# Fitting a minibinder to an Aha1-like domain

We start with a 64-residue minibinder that lays its N-terminal loop across its target, an Activator of Hsp90 ATPase homologue 1/2-like C-terminal domain-containing protein.

Here is the target: MTINNNVYINQLKPTAKAAMLIRKPIDQVFEAFINPNITSKFWFTKSSDRLEVKKQITWTWEMYSFSAQINVQEIEKNKKILIEWDTYKIPTLVEWQFTSISSEETFVTITNTGFIGDGDEVIEQAISSTEGFTLVLAGAKAFLEHNIILNLISDRFPKK

And here is the starting design: MPAAVFGQMSRQALRIALREYIERHGNDPRARRLLERLERSGGDARVRREVQERYMDLMREAAQ

Co-folded model of the target and the binder:
Amino acid sequence: MTINNNVYINQLKPTAKAAMLIRKPIDQVFEAFINPNITSKFWFTKSSDRLEVKKQITWTWEMYSFSAQINVQEIEKNKKILIEWDTYKIPTLVEWQFTSISSEETFVTITNTGFIGDGDEVIEQAISSTEGFTLVLAGAKAFLEHNIILNLISDRFPKK
Amino acid sequence: MPAAVFGQMSRQALRIALREYIERHGNDPRARRLLERLERSGGDARVRREVQERYMDLMREAAQ
């Protein structure tokens, strides 16, 4: 029996993972991902609301004419955020975990799972998502620790 | 580009994205040619990535 590459690859479930130490108290780091007035300094440019369970939230990247619908699954204050986001009718799961290393140091882990496609596509999605969330965390670190806006998301695909 | 805007799109996602662009932007011939190229490629990953890059160019242009 010959296994179709598409079937085999669709059974692989790679995880995108990015992590970053941010030298700020956990309540500030956590709030930065809940409060769009803060998040928009390093990630999306517009949000319809704060992240809140049972609310339907739209994030917009205006520089790319792109929006995503956010379905908030769980929020545990200063510990965990779990969302499902639905782009192009293909939802995936994104999870933040926050760990206090000290009173002024927070370790943030972001994972993205649920990629659908053939094996090359799923692997590429996981690699690119890891890159993207690493840039998000780097931008968050720069803003929270130093009040610097790096524009990493916009600058990744500059106009020619 | 959901998680990080840098996400590589599957062929299915890219097809949907291009169809939405075409509907929204008056049957833009550039987007139609990209969709045609994607459909003719037979799943060639290099073509898919190139089509995605051109699609991103169109989306940034539309943002102005």
């Amino acid at each position: 029996m010959t296994i179709n590459n598409n079937v085999y690859i669709n059974q692989l479930k790679p995880t995108a993972k990015a992590a970053m130490l941010i030298r700020k108290p956990i309540d500030q780091v956590f709030e930065a991902f809940i409060n769009p007035n803060i998040t928009s300094k390093f990630w999306f440019t517009k949000s319809s609301d704060r992240l809140e369970v049972k609310k339907q939230i739209t994030w917009t990247w205006e520089m790319y004419s792109f929006s995503a619908q956010i379905n908030v699954q769980e929020i545990e204050k200063n510990k965990k955020i779990l969302i499902e986001w639905d782009t192009y009718k293909i939802p995936t799961l994104v999870e933040w975990q926050f760990t206090s290393i000290s009173s002024e140091e927070t370790f943030v882990t972001i994972t993205n799972t649920g990629f659908i496609g053939d094996g090359d596509e799923v692997i590429e999605q996981a690699i690119s998502s890891t890159e993207g969330f690493t840039l998000v965390l780097a931008g968050a670190k720069a803003f929270l620790e130093h009040n610097i806006i790096l524009n990493l998301i916009s600058d990744r695909f500059p106009k020619k | 580009m959901p998680a990080a805007v840098f996400g590589q799109m599957s062929r299915q996602a890219l097809r949907i994205a291009l169809r939405e662009y075409i509907e929204r932007h008056g049957n833009d011939p550039r987007a139609r040619r990209l969709l045609e190229r994607l459909e003719r490629s037979g799943g060639d990953a290099r073509v898919r990535r190139e089509v995605q890059e051109r699609y991103m160019d169109l989306m940034r242009e539309a943002a102005q």

The binder's loop reaches the target's aromatic residues W43, W61, W85 and F157. Helix 1 rests against target Y88 and I90. Helix 3 pairs arginines with the target's acidic E121 and E124, then runs on to meet target Y64 and S65.

Every structure we discuss is a model, and every effect on binding is predicted from those models rather than measured. Each round makes replacements in the best design so far, which we call the baseline.

## Round 1: V5P+Q12R

Predicted binding after V5P+Q12R is better than that of the starting design. In the binder's loop, V5 touches target W61, while proline reaches Y64 and F66 as well. In helix 1, R12 leans on target I90 just as the glutamine does. Proline's compact ring plausibly suits this aromatic cluster and steadies the loop, though we cannot divide the credit. Both replacements enter the baseline.

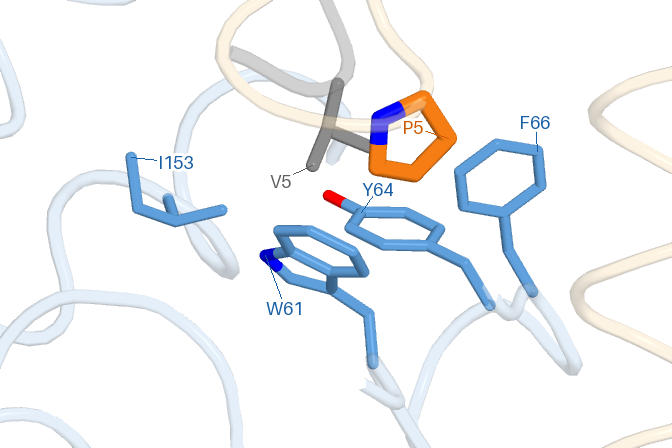
V5P beside target W61, Y64 and F66, with the old side chain gray, the new one orange and the target's residues blue. Only one of the repeated predictions is pictured each time, with dashes for its possible hydrogen bonds; a bond that most other predictions lack is treated as absent in the text.

## Round 2: Y21F+R60Q

In this binder, Y21F+R60Q leaves predicted binding about the same. Position 21, in helix 1, has no lasting contact with the target as either residue. In helix 3, Q60 still lies against target Y64 and hydrogen-bonds to the backbone of F157. A positive charge at binder position 60 therefore seems optional. We keep the baseline.

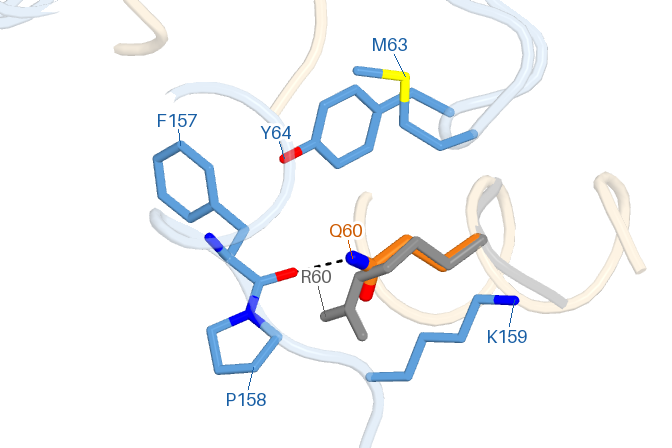
R60Q near target Y64, F157 and P158.

## Round 3: R48I+R54Y

The R48I+R54Y variant is expected to lose a great deal of affinity. Both positions are in helix 3, where R48 forms salt bridges with target E121 and E124, and R54 sits near the similarly charged target K160. The variant cannot be placed reliably on the target. Losing the salt bridges is a plausible cause, but the tyrosine may contribute, and we keep neither.

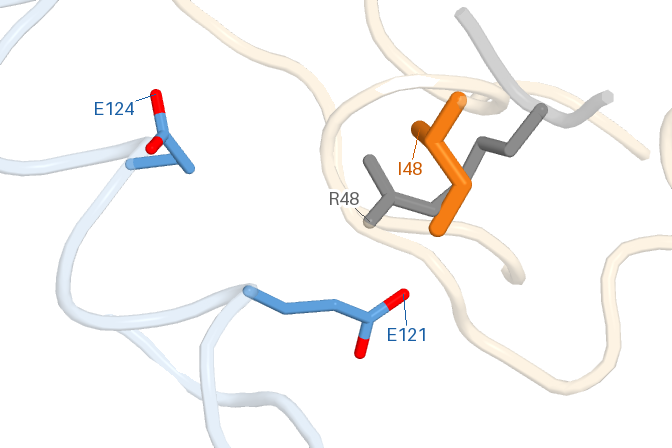
R48I with target E121 and E124.

## Round 4: S10A+M56Y

What S10A+M56Y does to predicted binding is weaken it sharply. Binder S10, just before helix 1, only grazes target I90, I116, E121 and Q125, while M56 in helix 3 rests on target Y64. No dependable bound arrangement emerges. Perhaps a rigid tyrosine cannot fit where methionine bends, or serine helps start the helix. The baseline stands.

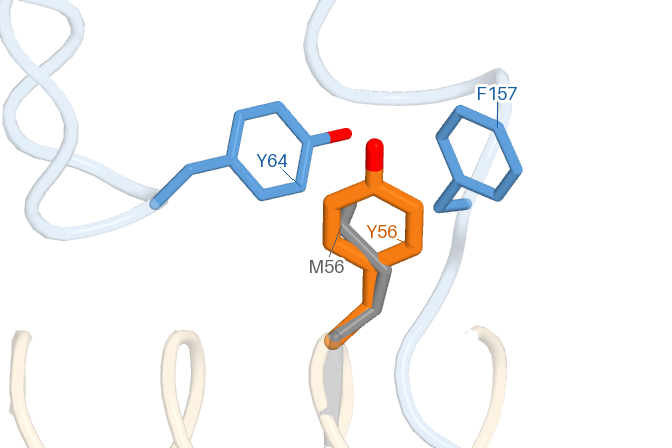
M56Y near target Y64 and F157, with the variant laid onto the baseline's pose.

## Round 5: R11W+A17L

With R11W+A17L, the prediction is a far looser binder, so we drop the pair. In the baseline's helix 1, R11 makes a backbone hydrogen bond to target E121, and the small A17 sits against target Y88. Both replacements add hydrophobic bulk, which might disturb how the helix lies, but we have no trustworthy complex in which to check.

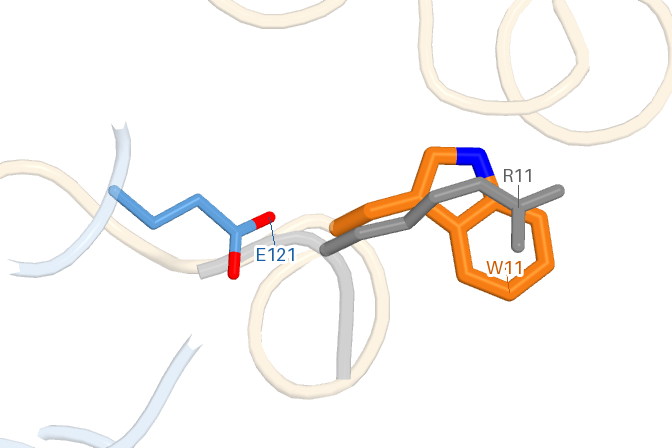
R11W beside target E121.

## Round 6: R54F

In silico, the R54F variant's affinity declines relative to the baseline. This helix 3 replacement removes a positive charge near target K160, which sounds helpful, but the phenylalanine finds no steady partner. Binder D57 gains a salt bridge with that lysine, R60 gains contacts with target S154 and P158, and binder Q8 loses its packing against target S128. These contacts do not readily explain the decline. We retain R54.

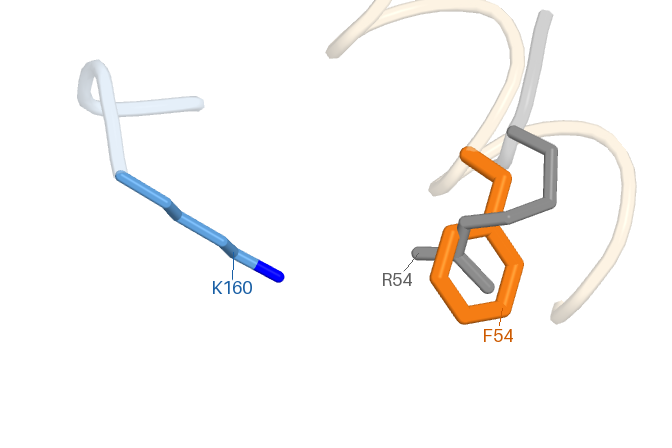
R54F beside target K160.

## Round 7: A3M+I16L

Modelled binding after A3M+I16L is worse than the baseline's. In the loop, A3 nestles against target G132 and F133 and makes a backbone hydrogen bond to W43. Methionine touches target G132 and R156, giving up F133 and that bond. In helix 1, L16 preserves the contact with target Y88. The likelier problem is a long side chain displacing the loop, although the pair does not isolate it. Neither goes forward.

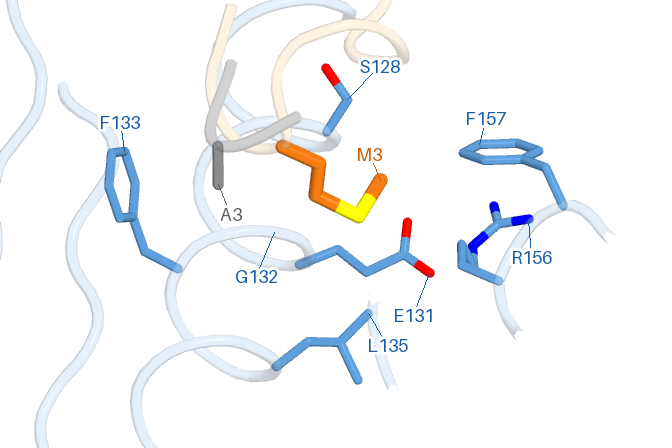
A3M among target G132, F133 and R156.

## Round 8: A17I+R48P

In this binder, A17I+R48P greatly reduces predicted binding. Isoleucine puts a branched side chain where helix 1 meets target Y88. Proline removes the arginine that pairs with target E121 and E124, and may also distort helix 3. The variant has no convincing placement, so either replacement could be responsible. We stay with the baseline.

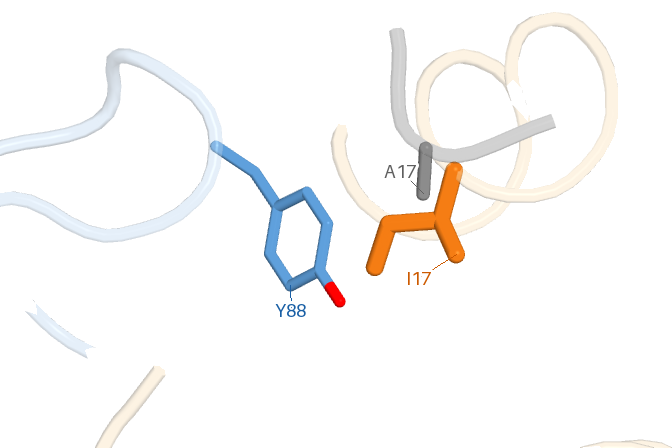
A17I next to target Y88.

## Round 9: Y55V

The Y55V variant is expected to keep roughly the baseline's affinity. Y55, in helix 3, hydrogen-bonds to target Y88, whereas valine makes no persistent contact. Since this is a lone replacement, we can infer that the bond adds little overall, as often happens when water can satisfy the same groups. The baseline is unchanged.

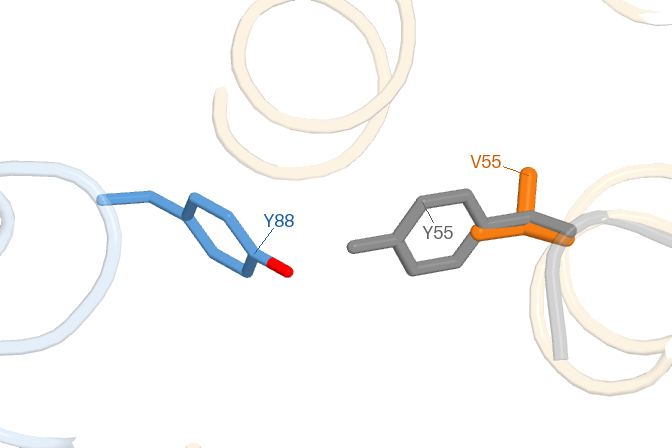
Y55V next to target Y88.

## Round 10: A13R+A63V

What A13R+A63V does to computed binding is weaken it severely. In helix 1, A13 just brushes target Y88 and I90, while arginine lies against Y88 and hydrogen-bonds to the backbone of I90. At the end of helix 3, V63 keeps alanine's contacts with target M63 and S65. Nothing in these contacts accounts for the loss, which reminds us that a busier interface need not be a better one. We discard both.

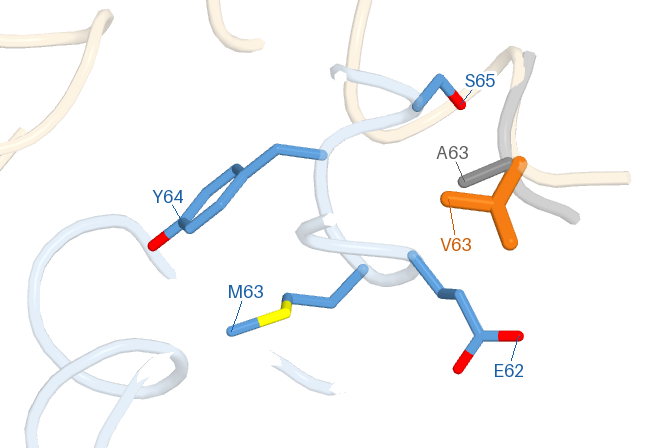
A63V alongside target M63, Y64 and S65.

## Round 11: A13L+E20L

For A13L+E20L, the modelled outcome is much looser binding. Both sit in helix 1. Position 13 trades its light touch on target Y88 and I90 for contact with Q125, and position 20 lets go of target Y88. The loop suffers too, with binder A3 leaving target G132 and binder P5 leaving target Y64. This suggests that changes on the helix can unseat distant contacts. Neither replacement stays.

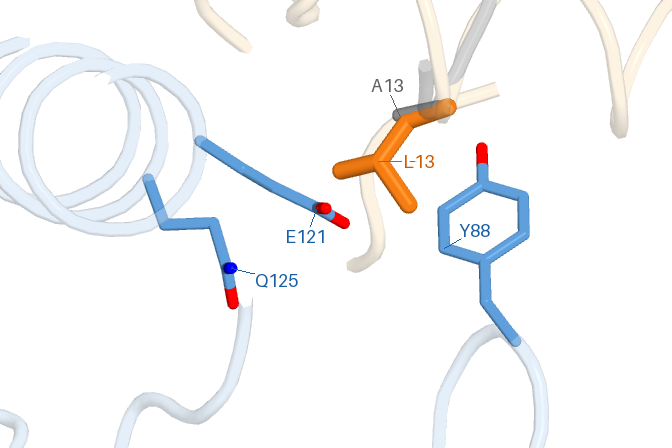
A13L with target Y88, E121 and Q125, the old binder laid onto the new pose.

## Round 12: S10D+M59S

In silico, the S10D+M59S variant's affinity falls far below the baseline's. Aspartate puts a negative charge in the loop near target E121. Serine shortens a helix 3 residue that rests on target S65 and makes a backbone hydrogen bond to it. Repulsion and lost packing are both reasonable guesses, but the modelled complex is too uncertain to decide. The baseline holds.

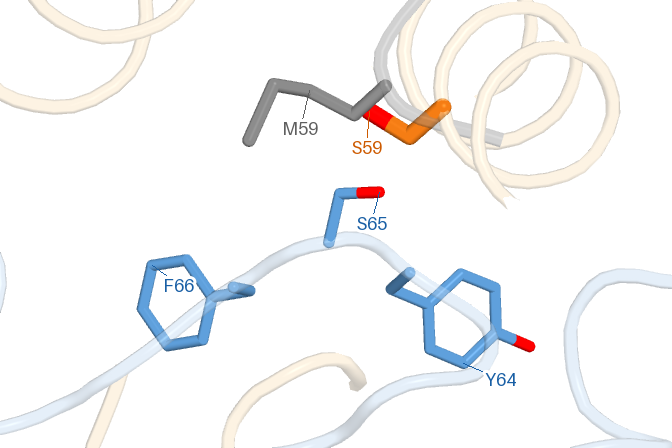
M59S near target Y64, S65 and F66.

## Round 13: A4V+Y55F

Predicted binding after A4V+Y55F is better than the baseline's. In the loop, A4 touches target W61, while valine settles against the hydrophobic I153 and F157 instead. Binder M1 also picks up target W85 and T87. In helix 3, F55 gives up the hydrogen bond to target Y88 and only skims it. Given the neutral result for Y55V, valine is the more plausible contributor, though it is not tested alone. We carry both forward.

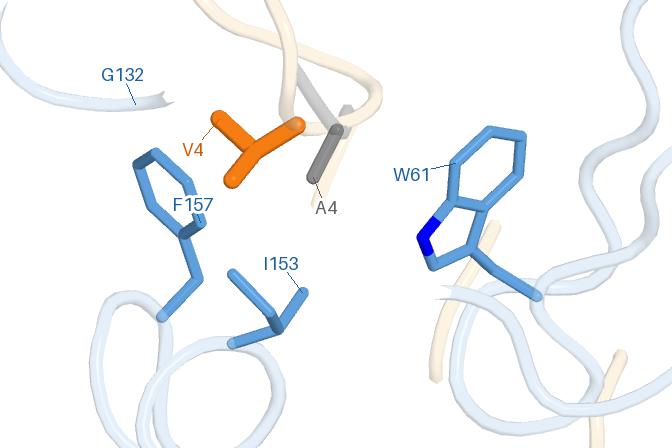
A4V among target W61, G132, I153 and F157.

## Round 14: Q8Y

In this binder, Q8Y boosts predicted binding. The loop's glutamine lies against target E124 and makes a backbone hydrogen bond to S128. Tyrosine preserves both, spreads across target E121 and Q125, and hydrogen-bonds to E121. A broad ring with a polar tip seems to suit this helical surface, even though binder R48 loses its salt bridge to target E121. Y8 joins the baseline.

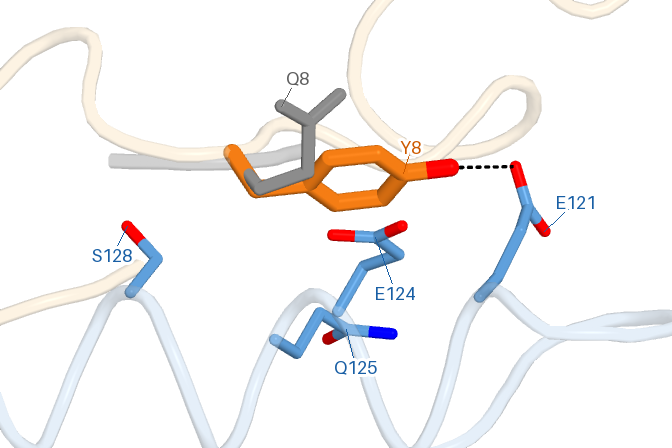
Q8Y against target E121, E124, Q125 and S128.

## Round 15: V4A+Y8E

The V4A+Y8E variant is predicted to lose much of its affinity. Binder V4 now contacts target G132, I153, R156 and F157, whereas alanine scarcely reaches F157. E8 loses the tyrosine's hold on target E121 and Q125 and brings a negative charge close to E124. Binder R48 and R49 gain salt bridges to the acidic patch, apparently too little to offset the changes in the loop. We keep V4 and Y8.

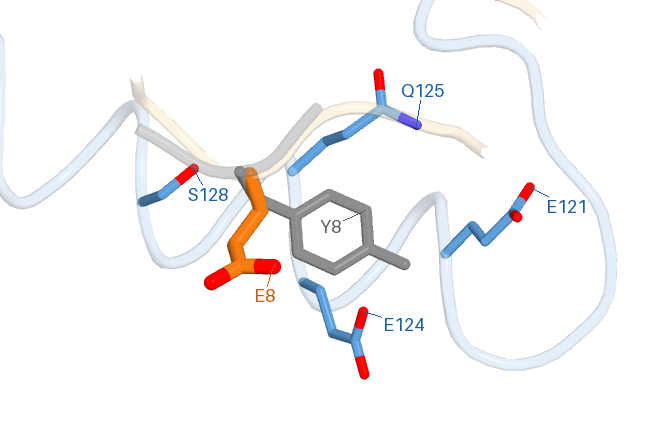
Y8E with target E121, E124, Q125 and S128.

## Round 16: A3L+A17R

What A3L+A17R does to modelled binding is weaken it drastically. Binder A3 is tucked against target W43, G132 and F133, and A17 in helix 1 faces target Y88. With both alanines enlarged, no reliable binding arrangement appears. Crowding would fit the earlier variants at these positions, though each of those also carries a second replacement. We set this pair aside.

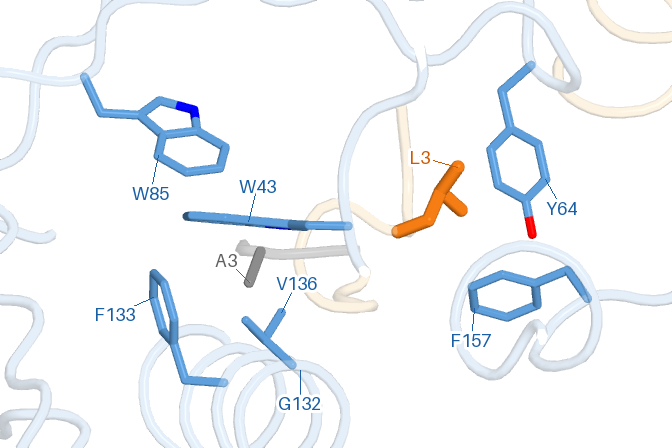
A3L near target W43, G132 and F133, with the variant laid onto the baseline's pose.

## Round 17: A3F+S10A

With A3F+S10A, we get a binder predicted to be far looser than the baseline. F3 leaves alanine's site at target W43, G132 and F133 for Y64 and F66, and binder A10 meets target E121. The whole binder shifts: P5 moves onto target W43, W85 and F133, while V4 loses target R156 and F157. The loop may be rearranging around a ring too large for the original site. Neither replacement is kept.

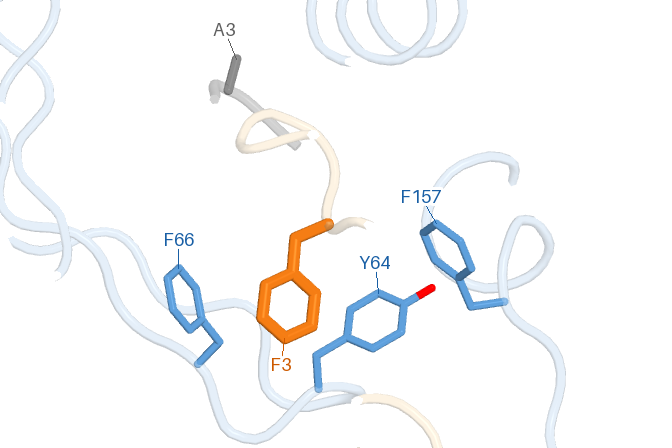
A3F with target Y64, F66 and F157, the old binder laid onto the new pose.

## Round 18: Y8R

In silico, the Y8R variant's affinity drops relative to the baseline. Arginine keeps the loop's contact with target E124 and its backbone hydrogen bond to S128, but loses E121 and Q125. The salt bridges that appear belong to binder R48 and R49. Taken with glutamine and glutamate, this suggests that position 8 benefits more from tyrosine's shape and hydroxyl than from an opposing charge. Y8 stays.

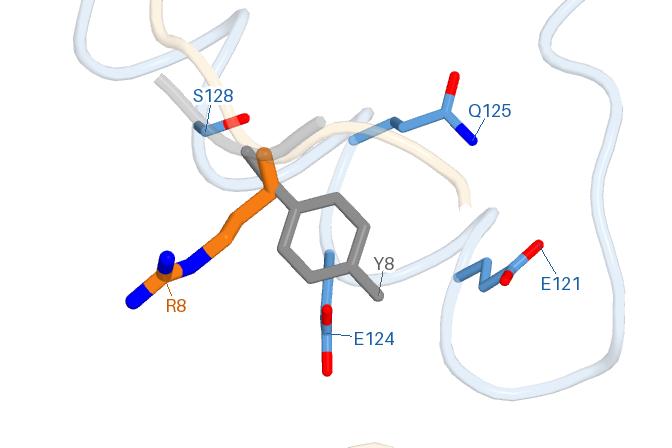
Y8R beside target E121, E124, Q125 and S128.

## Round 19: P2A+A17L

Computed binding after P2A+A17L is worse than the baseline's. In the loop, P2 covers target S128 and S129, while alanine retains only S128. In helix 1, L17 keeps target Y88 and adds F66, so a larger residue can be accommodated here. The cost could come from a floppier loop or from making room for leucine. We adopt neither.

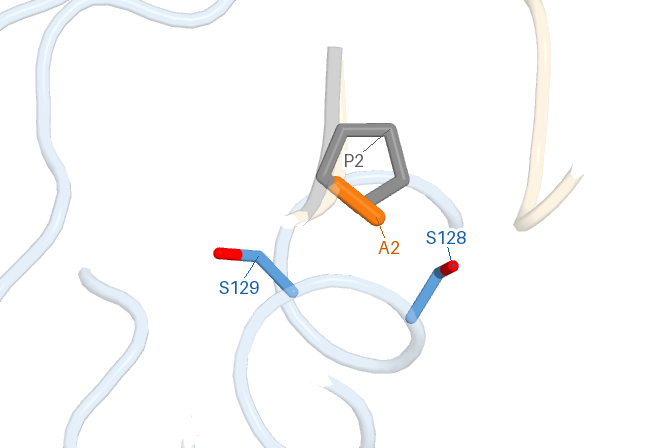
P2A next to target S128 and S129.

## What this target wants

The best design overall comes from round 14. It carries A4V+V5P+Q8Y+Q12R+Y55F and is predicted to bind far better than the start, with a confidently modelled interface.

Here is its sequence: MPAVPFGYMSRRALRIALREYIERHGNDPRARRLLERLERSGGDARVRREVQERFMDLMREAAQ

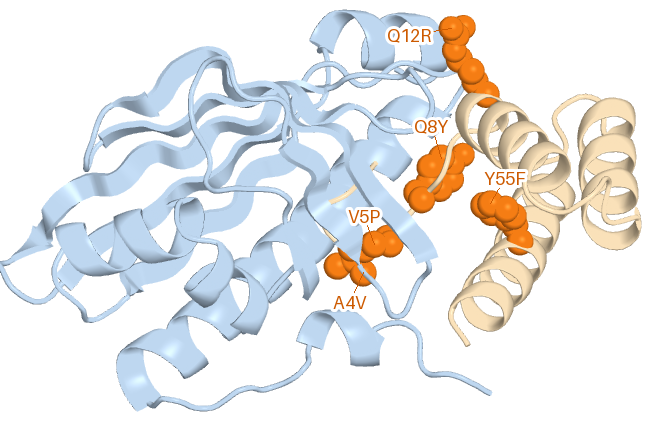
The whole final complex, with the target pale blue, the binder pale orange and side chains that differ from the start as orange spheres.

The predictions favor a closely fitted N-terminal loop. That means alanine at binder position 3, with its backbone bonded to target W43; valine at 4, against target I153 and F157; and proline at 5, among target W61, Y64 and F66. The cleanest evidence is for tyrosine at 8, lying across target E121, E124 and Q125. The other loop preferences, including proline at 2, rest on paired replacements.

On the helices, the predictions favor keeping binder A13 and A17 small, with I16 and E20 against target Y88, and retaining the flexible M56 and M59 beside target F157 and S65. They also favor leaving binder S10, R11, R48 and R54 alone, although only R54 is tested singly. Positions 55 and 60 appear more tolerant.

What they disfavor is bulk at binder positions 3, 13 and 17, a charged residue in place of Y8, and added contacts that come at the price of pulling the loop out of its seat.